# Antibody Fv design against a DUF1858 protein

The target was a DUF1858 domain-containing protein from Saccharibacillus, or possibly one domain of it.

Target sequence: MGKKIDLNRSVHELVGEEPEVATILFALGFKKIVEPSMLETMGKFMTPLKGAKMKRIDPEKMRQAFEAHGYEVESK

Starting antibody: VH: QITLKESGPTLVKPTQTLTLTCTVSGFSLTTSIMHWIRQPPGKALEWLGVILPDGLTVYNAAFMSRLTITKDNSKNQVVLTMNNMDPVDTATYYCAREPPGGSSQLYWGQGTLVTVSS VL: DIQMTQSPSSLSASVGDRVTITCKASQDIRKYLAWYQQKPGKAPKLLIYDASSRFTGVPDRFSGSGYGTDFTFTISSLQPEDIATYFCQQGYTPPFTFGQGTKLEIK

A model of the two together, with the target as the first chain:
Amino acid sequence: MGKKIDLNRSVHELVGEEPEVATILFALGFKKIVEPSMLETMGKFMTPLKGAKMKRIDPEKMRQAFEAHGYEVESK
Amino acid sequence: QITLKESGPTLVKPTQTLTLTCTVSGFSLTTSIMHWIRQPPGKALEWLGVILPDGLTVYNAAFMSRLTITKDNSKNQVVLTMNNMDPVDTATYYCAREPPGGSSQLYWGQGTLVTVSS
Amino acid sequence: DIQMTQSPSSLSASVGDRVTITCKASQDIRKYLAWYQQKPGKAPKLLIYDASSRFTGVPDRFSGSGYGTDFTFTISSLQPEDIATYFCQQGYTPPFTFGQGTKLEIK
Repeated sequence: MGKKIDLNRSVHELVGEEPEVATILFALGFKKIVEPSMLETMGKFMTPLKGAKMKRIDPEKMRQAFEAHGYEVESK
Repeated sequence: QITLKESGPTLVKPTQTLTLTCTVSGFSLTTSIMHWIRQPPGKALEWLGVILPDGLTVYNAAFMSRLTITKDNSKNQVVLTMNNMDPVDTATYYCAREPPGGSSQLYWGQGTLVTVSS
Repeated sequence: DIQMTQSPSSLSASVGDRVTITCKASQDIRKYLAWYQQKPGKAPKLLIYDASSRFTGVPDRFSGSGYGTDFTFTISSLQPEDIATYFCQQGYTPPFTFGQGTKLEIK
């Protein structure tokens, strides 16, 4: 049974609950937001989906990365 | 039963490229994050990097210019390649499995000592 | 990078003693701290994950506590087979860094 994830939640909340989220985001090119200092500041306001939009990364690519790690990505 | 075994050369000359293979069983590389970690003799463990289930990688910045991690899911193999080896790279090299949702729960291989000398 | 500082770097204790080792993270890592045991020539063996959870098959005498930056590992009654080096590791954000280790010896 896969773990559910809401990519509209803040990076800070998601990483705090599941640190592997930071590794996945880092691998997708979001290394700055998951750095400890940024995570504790901007990470409280940034979401994975907002980050994807800002970097013009296809949201479907992001969904697929999380699904490959056993997540069920919640639709919004 | 989960097993991980590192294999490759035990002696490498300076400037050469090291290639190590981690062969796994008891789990799928399509569901686990795989780590490479090394330990210089008598020193602390150093994290090198990971390869994710989908093949994306994260490297330690200190090594990223000469480090490549790849895998073959069908052969149950994860491969570490490290270019331009130097005597300071002498260490025991480990692969380790991070289970899904187990960010601090690594399963380690036995390790392989790699000596870098003329 | 998050630095992990262990203390003491070595200690000597008698069978039956309570042993305490500390690990301090340079930044908040929440609960995401692991403790490993390593015997000479062997790979590290996971004892404690998420600061306080015992890994499967680990004896009850091993415990951990802490949150944020300050963590403690305890052996409640030291046994002869507990001679080893003990490491902490943060599993919060890459790079996943390790403490320098604590060498434990029996008097």

The site was a mostly helical surface, spanning roughly target His12 to Glu40 together with a stretch around target His69. Residues are numbered sequentially along each chain, not by an antibody scheme. All structures came from a model, and the effects on binding were predicted from them, not measured.

## 1. Light-chain tyrosine 92 to isoleucine

Light-chain Tyr92, in CDR-L3, lay against target Val15, Pro19 and Leu39. Its mutation to isoleucine was strongly disfavored by the calculation, and the starting design remained the running best. The model could not place this variant reliably. A short, branched side chain probably could not span the nonpolar patch that the ring had covered.

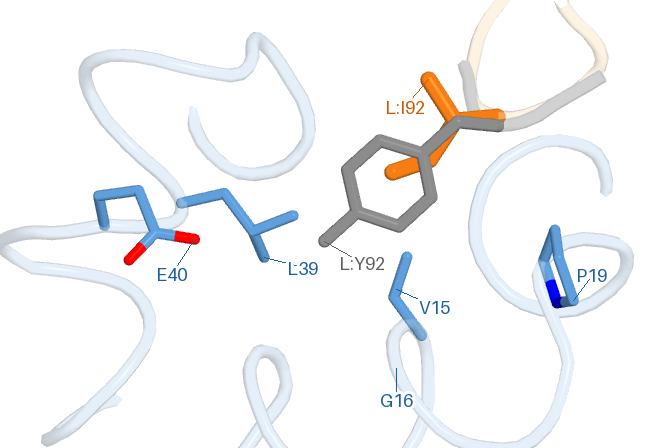
Light-chain tyrosine 92 (gray) to isoleucine (orange), with target Val15, Pro19 and Leu39 in blue. In every panel, a dashed line is a polar contact in that particular model; the description keeps to bonds found in a majority of the models.

## 2. Light-chain tyrosine 32 to leucine

In CDR-L1, light-chain Tyr32 hydrogen-bonded to the backbone of target Gly16 and Glu17 and rested on Gly16 and Pro19. With leucine there, computed binding went down sharply, and the mutation was dropped. No dependable pose emerged. Leucine has neither a flat ring nor a hydrogen-bonding group, and either loss may have mattered.

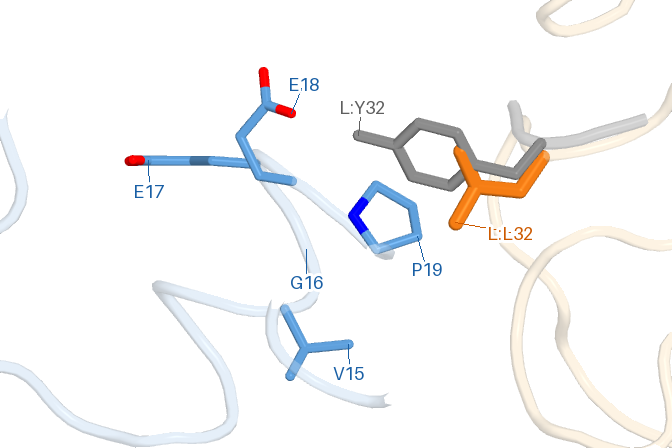
Light-chain tyrosine 32 to leucine, overlaid on the earlier pose beside target Gly16, Glu17 and Pro19.

## 3. Heavy-chain isoleucine 33 to leucine

Heavy-chain Ile33, in CDR-H1, touched target His69. Leucine was predicted to be helpful, and this variant became the running best. The new residue met the same histidine, so the contacts did not explain the gain. Moving the branch point away from the backbone may have eased the fit.

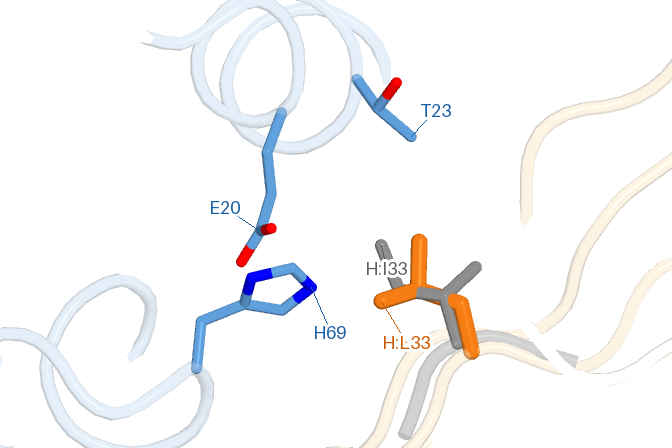
Heavy-chain isoleucine 33 to leucine, near target Glu20, Thr23 and His69.

## 4. Heavy-chain positions 33 and 101, light-chain position 91

This variant combined heavy-chain leucine 33 to asparagine, heavy-chain glycine 101 to glutamine and light-chain glycine 91 to tryptophan. The leucine had contacted target His69, the CDR-H3 glycine had grazed target Met1, Glu18 and Glu20, and the CDR-L3 glycine had just reached target Pro19.

By the model, the variant was far less likely to bind, and it was discarded. Its placement was uncertain. Crowding by tryptophan or loss of leucine's nonpolar contact could have been responsible, but no mutation was tested alone.

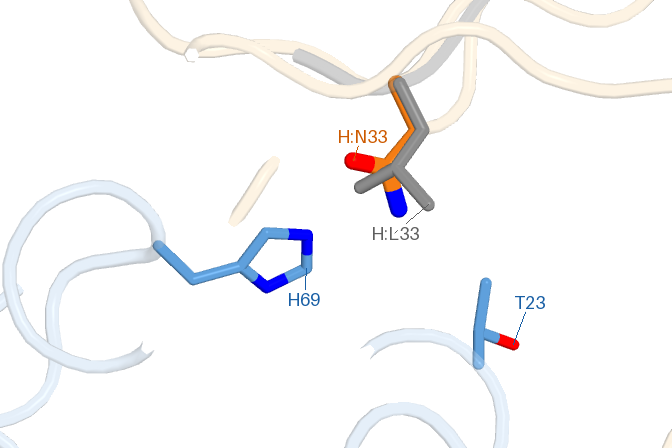
Heavy-chain leucine 33 to asparagine, overlaid on the earlier pose with target Thr23 and His69.

## 5. Heavy-chain glycine 101 to arginine

Heavy-chain Gly101 had only glancing contact with target Met1, Glu18 and Glu20. Computed binding went up with arginine, which was carried forward.

Arg101 lay along target Lys3 and Tyr71 and made a backbone hydrogen bond to target Glu20. The added contact apparently outweighed both the nearby positive charge of that lysine and a lost contact between heavy-chain Leu52 and target Ile24.

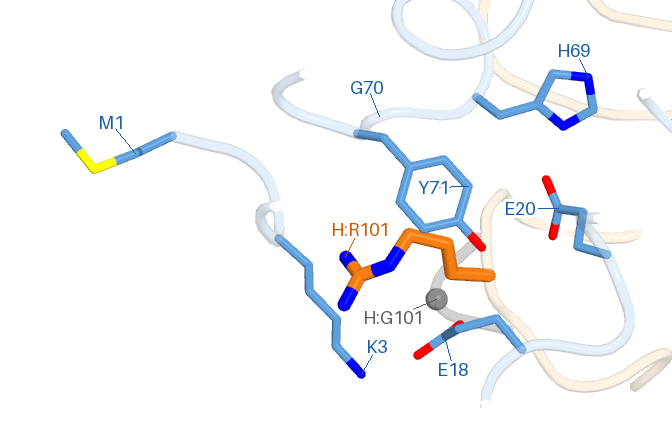
Heavy-chain glycine 101 to arginine, among target Lys3, Glu20 and Tyr71.

## 6. Light-chain tyrosine 32 to histidine

In the running best, light-chain Tyr32 covered target Gly16 and Pro19 and hydrogen-bonded to the Gly16 backbone. Histidine was disfavored by the calculation and was not kept. It preserved the hydrogen bond and the Pro19 contact but no longer sat against Gly16. Together with the leucine result, this suggested that a smaller polar ring could do only part of tyrosine's job.

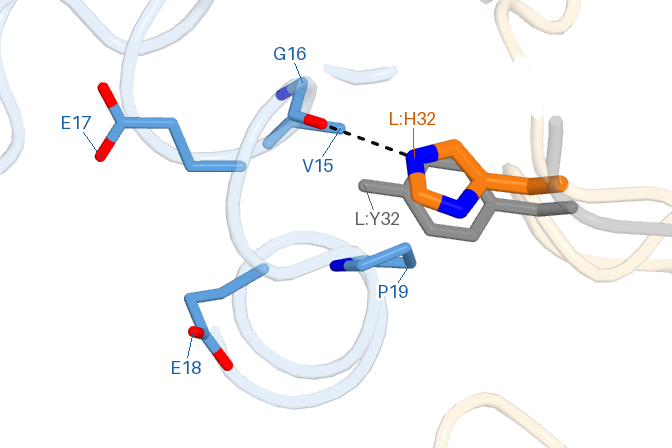
Light-chain tyrosine 32 to histidine, beside target Gly16 and Pro19.

## 7. Heavy-chain positions 99 and 101, light-chain position 96

The mutations were heavy-chain proline 99 to tyrosine, heavy-chain arginine 101 to glutamate and light-chain phenylalanine 96 to threonine. The CDR-H3 proline had skimmed target Glu20, and the CDR-L3 phenylalanine target Thr23. The arginine had engaged target Lys3, Glu20 and Tyr71.

The combination was predicted to be very harmful, so the running best stood. The model settled on no clear complex. Glutamate may have been repelled by target Glu18 and Glu20, although the other mutations could equally have disturbed the loops.

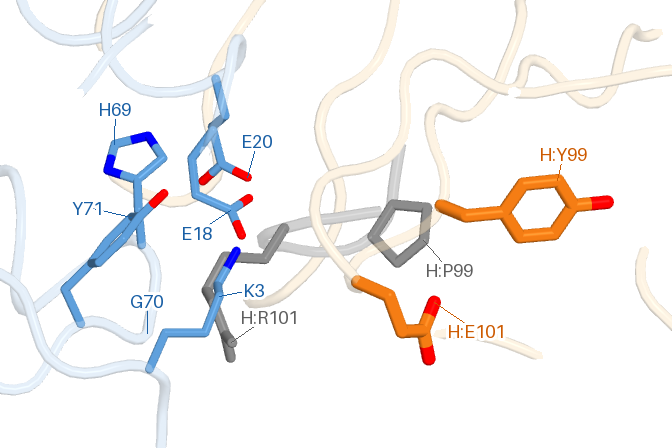
Heavy-chain arginine 101 to glutamate and proline 99 to tyrosine, with target Lys3, Glu18, Glu20 and Tyr71.

## 8. Heavy-chain aspartate 54 to glutamate

Heavy-chain Asp54, in CDR-H2, scarcely reached target Ala65 and Ala68. The calculation favored glutamate, which joined the running best. Glu54 leaned on target Ala68 and hydrogen-bonded to target His69, probably because the extra methylene extended its reach. Heavy-chain Leu33 also gained contact with target Glu20.

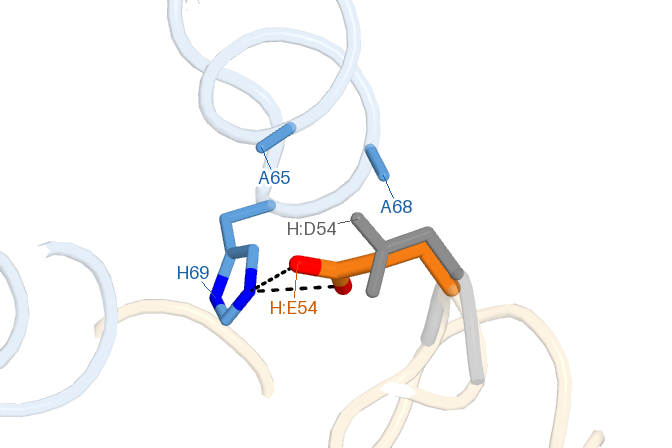
Heavy-chain aspartate 54 to glutamate, near target Ala65, Ala68 and His69.

## 9. Light-chain threonine 93 to valine

Light-chain Thr93, in CDR-L3, sat loosely among target Val15, Ala22, Val34, Pro36 and Leu39. Valine left computed binding about the same and was not adopted. It made closer contact with target Ala22, but replacing a hydroxyl with a methyl seemed to offer little, even in these nonpolar surroundings.

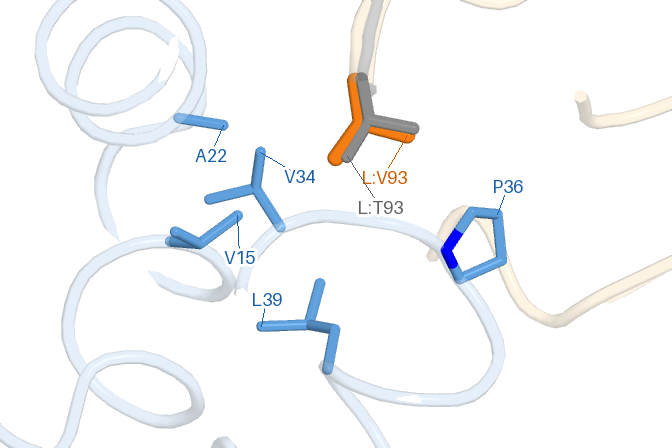
Light-chain threonine 93 to valine, with target Ala22, Val34 and Pro36.

## 10. Light-chain threonine 93 to isoleucine

The same loosely held light-chain threonine was next mutated to the larger isoleucine. This was predicted to be harmless but no real help, and threonine stayed. Ile93 reached target Pro36, while heavy-chain Leu33 lost its contact with target Glu20. Position 93 appeared to accept these beta-branched residues about equally.

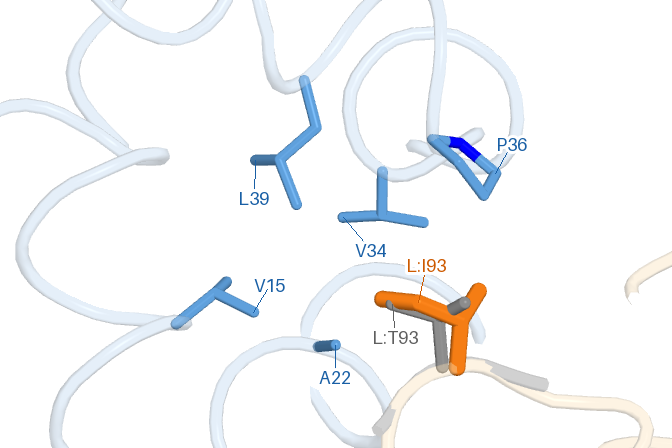
Light-chain threonine 93 to isoleucine, with target Ala22, Pro36 and Leu39.

## 11. Heavy-chain leucine 33 to isoleucine

Heavy-chain Leu33, which touched target Glu20 and His69 in the running best, was returned to isoleucine. Computed binding went down, and leucine was retained. Isoleucine reached both of the same partners, so, as in variant 3, the preference probably reflected side-chain shape.

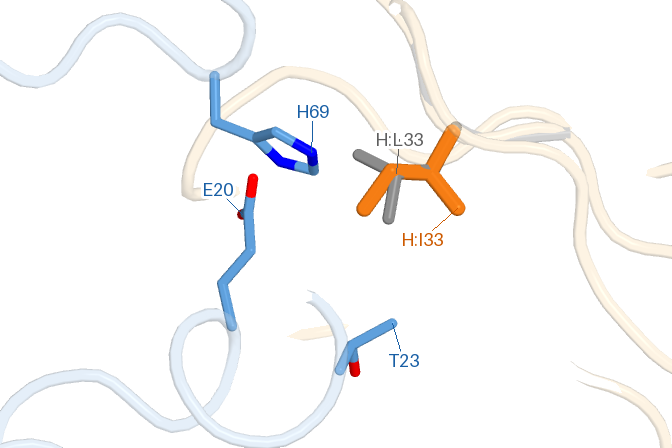
Heavy-chain leucine 33 to isoleucine, beside target Glu20, Thr23 and His69.

## 12. Heavy-chain leucine 33 to tryptophan

Here tryptophan replaced heavy-chain Leu33 against target Glu20 and His69. The variant was less likely to bind, by the model, and was set aside.

Trp33 kept both contacts, added target Thr23 and hydrogen-bonded to His69. Light-chain Gln27 also gained a hydrogen bond to the target Ser37 backbone, and light-chain Arg30 met target Gly16. However, the hydrogen bonds from heavy-chain Glu54 to target His69 and from heavy-chain Arg101 to target Glu20 disappeared. The bulky ring may have shifted the interface at a net cost, even though heavy-chain Glu98 no longer sat close to the like charge of target Glu20.

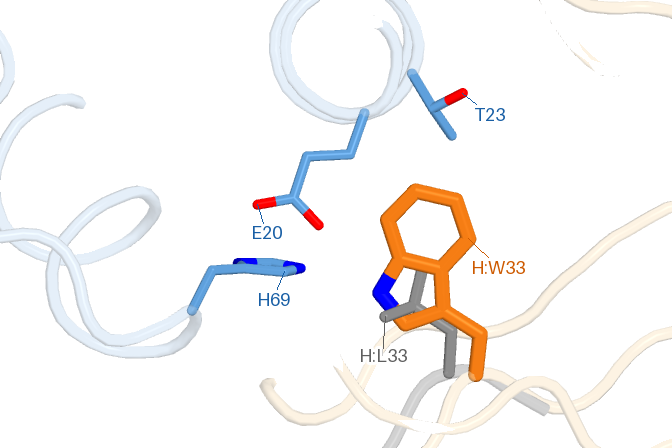
Heavy-chain leucine 33 to tryptophan, beside target Glu20, Thr23 and His69.

## 13. Heavy-chain leucine 52 to tyrosine

Heavy-chain Leu52, in CDR-H2, nestled against target Ala27 and His69. Tyrosine was heavily disfavored by the calculation, leaving the running best unchanged. No trustworthy pose was found. The space that held leucine may have been too tight for a long, rigid ring.

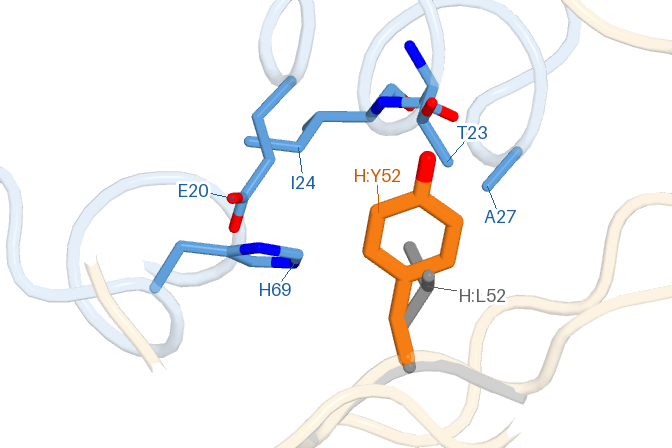
Heavy-chain leucine 52 to tyrosine, overlaid on the earlier pose near target Ile24, Ala27 and His69.

## 14. Light-chain arginine 30 to asparagine

Light-chain Arg30, in CDR-L1, formed a hydrogen bond with target His12 and a salt bridge with target Glu40. Computed binding hardly moved with asparagine, and arginine was kept. Asn30 lost both interactions and only brushed target Gly16. Those polar links probably contributed little overall, as is common where water competes for them.

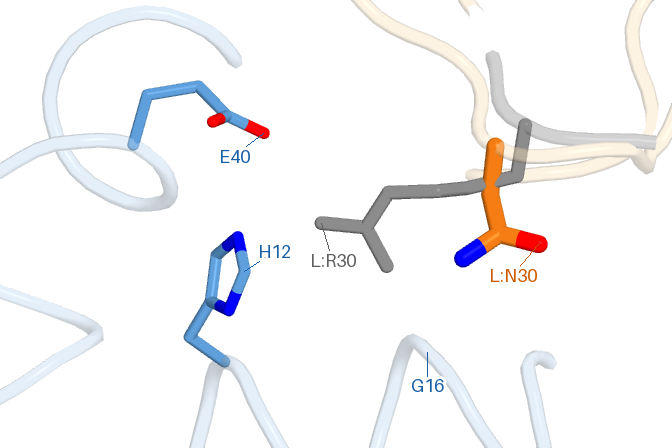
Light-chain arginine 30 to asparagine, with target His12, Gly16 and Glu40.

## 15. Heavy-chain positions 54, 98 and 102

Three heavy-chain mutations came together: glutamate 54 to aspartate, glutamate 98 to glutamine and glycine 102 to arginine. Glu54 had touched target Ala68 and hydrogen-bonded to target His69. In CDR-H3, Glu98 had held its negative charge near target Glu20, which Gly102 only grazed.

The calculation favored this variant, and it became the running best. On the heavy chain, Gln98 now hydrogen-bonded to target Glu20, and Arg101 gained contact with target Gly70. Asp54 kept the Ala68 contact without the hydrogen bond, and Arg102 remained at the fringe of Glu20. Turning a repulsion into a hydrogen bond was a plausible reason, but the mutations' separate effects were unknown.

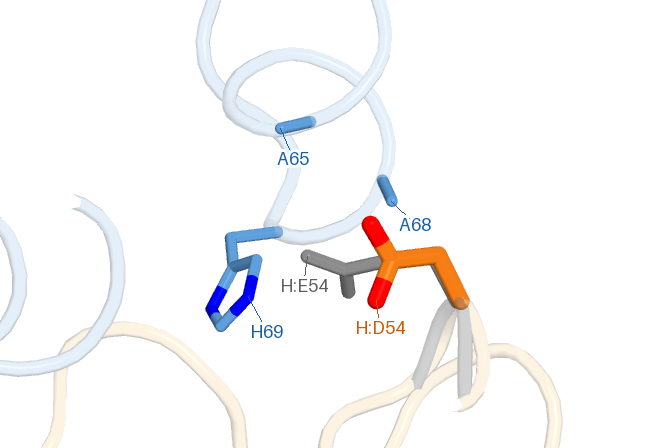
Heavy-chain glutamate 54 to aspartate, near target Ala65, Ala68 and His69.

## The resulting design

Variant 15 was the best overall, with a confidently modelled interface and computed binding far above the start. It carried heavy-chain Leu33, Gln98, Arg101 and Arg102. Heavy-chain position 54 had returned to aspartate, and the light chain was unchanged.

Final antibody: VH: QITLKESGPTLVKPTQTLTLTCTVSGFSLTTSLMHWIRQPPGKALEWLGVILPDGLTVYNAAFMSRLTITKDNSKNQVVLTMNNMDPVDTATYYCARQPPRRSSQLYWGQGTLVTVSS VL: DIQMTQSPSSLSASVGDRVTITCKASQDIRKYLAWYQQKPGKAPKLLIYDASSRFTGVPDRFSGSGYGTDFTFTISSLQPEDIATYFCQQGYTPPFTFGQGTKLEIK

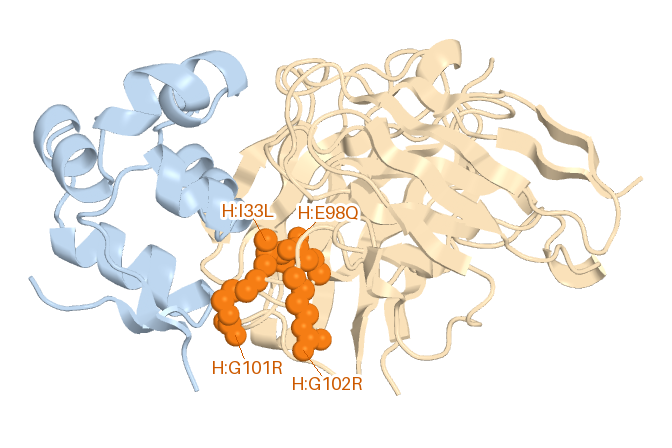
The whole final complex, with the target pale blue, the antibody pale orange and side chains that differ from the start as orange spheres.

## What this target wants from a binder

The predictions favored tyrosines at light-chain 32 and 92, the first hydrogen-bonding to the target backbone at Gly16 and Glu17, the second covering target Val15 and Leu39. Light-chain positions 30 and 93 tolerated the mutations tried.

Around target His69, the model preferred leucines at heavy-chain 33 and 52. Glutamate beat aspartate at heavy-chain 54 when tested alone, although the best design did without it. Near target Glu20 and Tyr71, the predictions favored heavy-chain Arg101, along with a combination that included neutral Gln98 and positive Arg102. Heavy-chain Leu56 and Val58 covered target Phe26 to Leu28 but were never varied.

The predictions argued against shrinking either light-chain tyrosine, against large rings at heavy-chain 33 or 52 and, less certainly, against acidic side chains near target Glu20.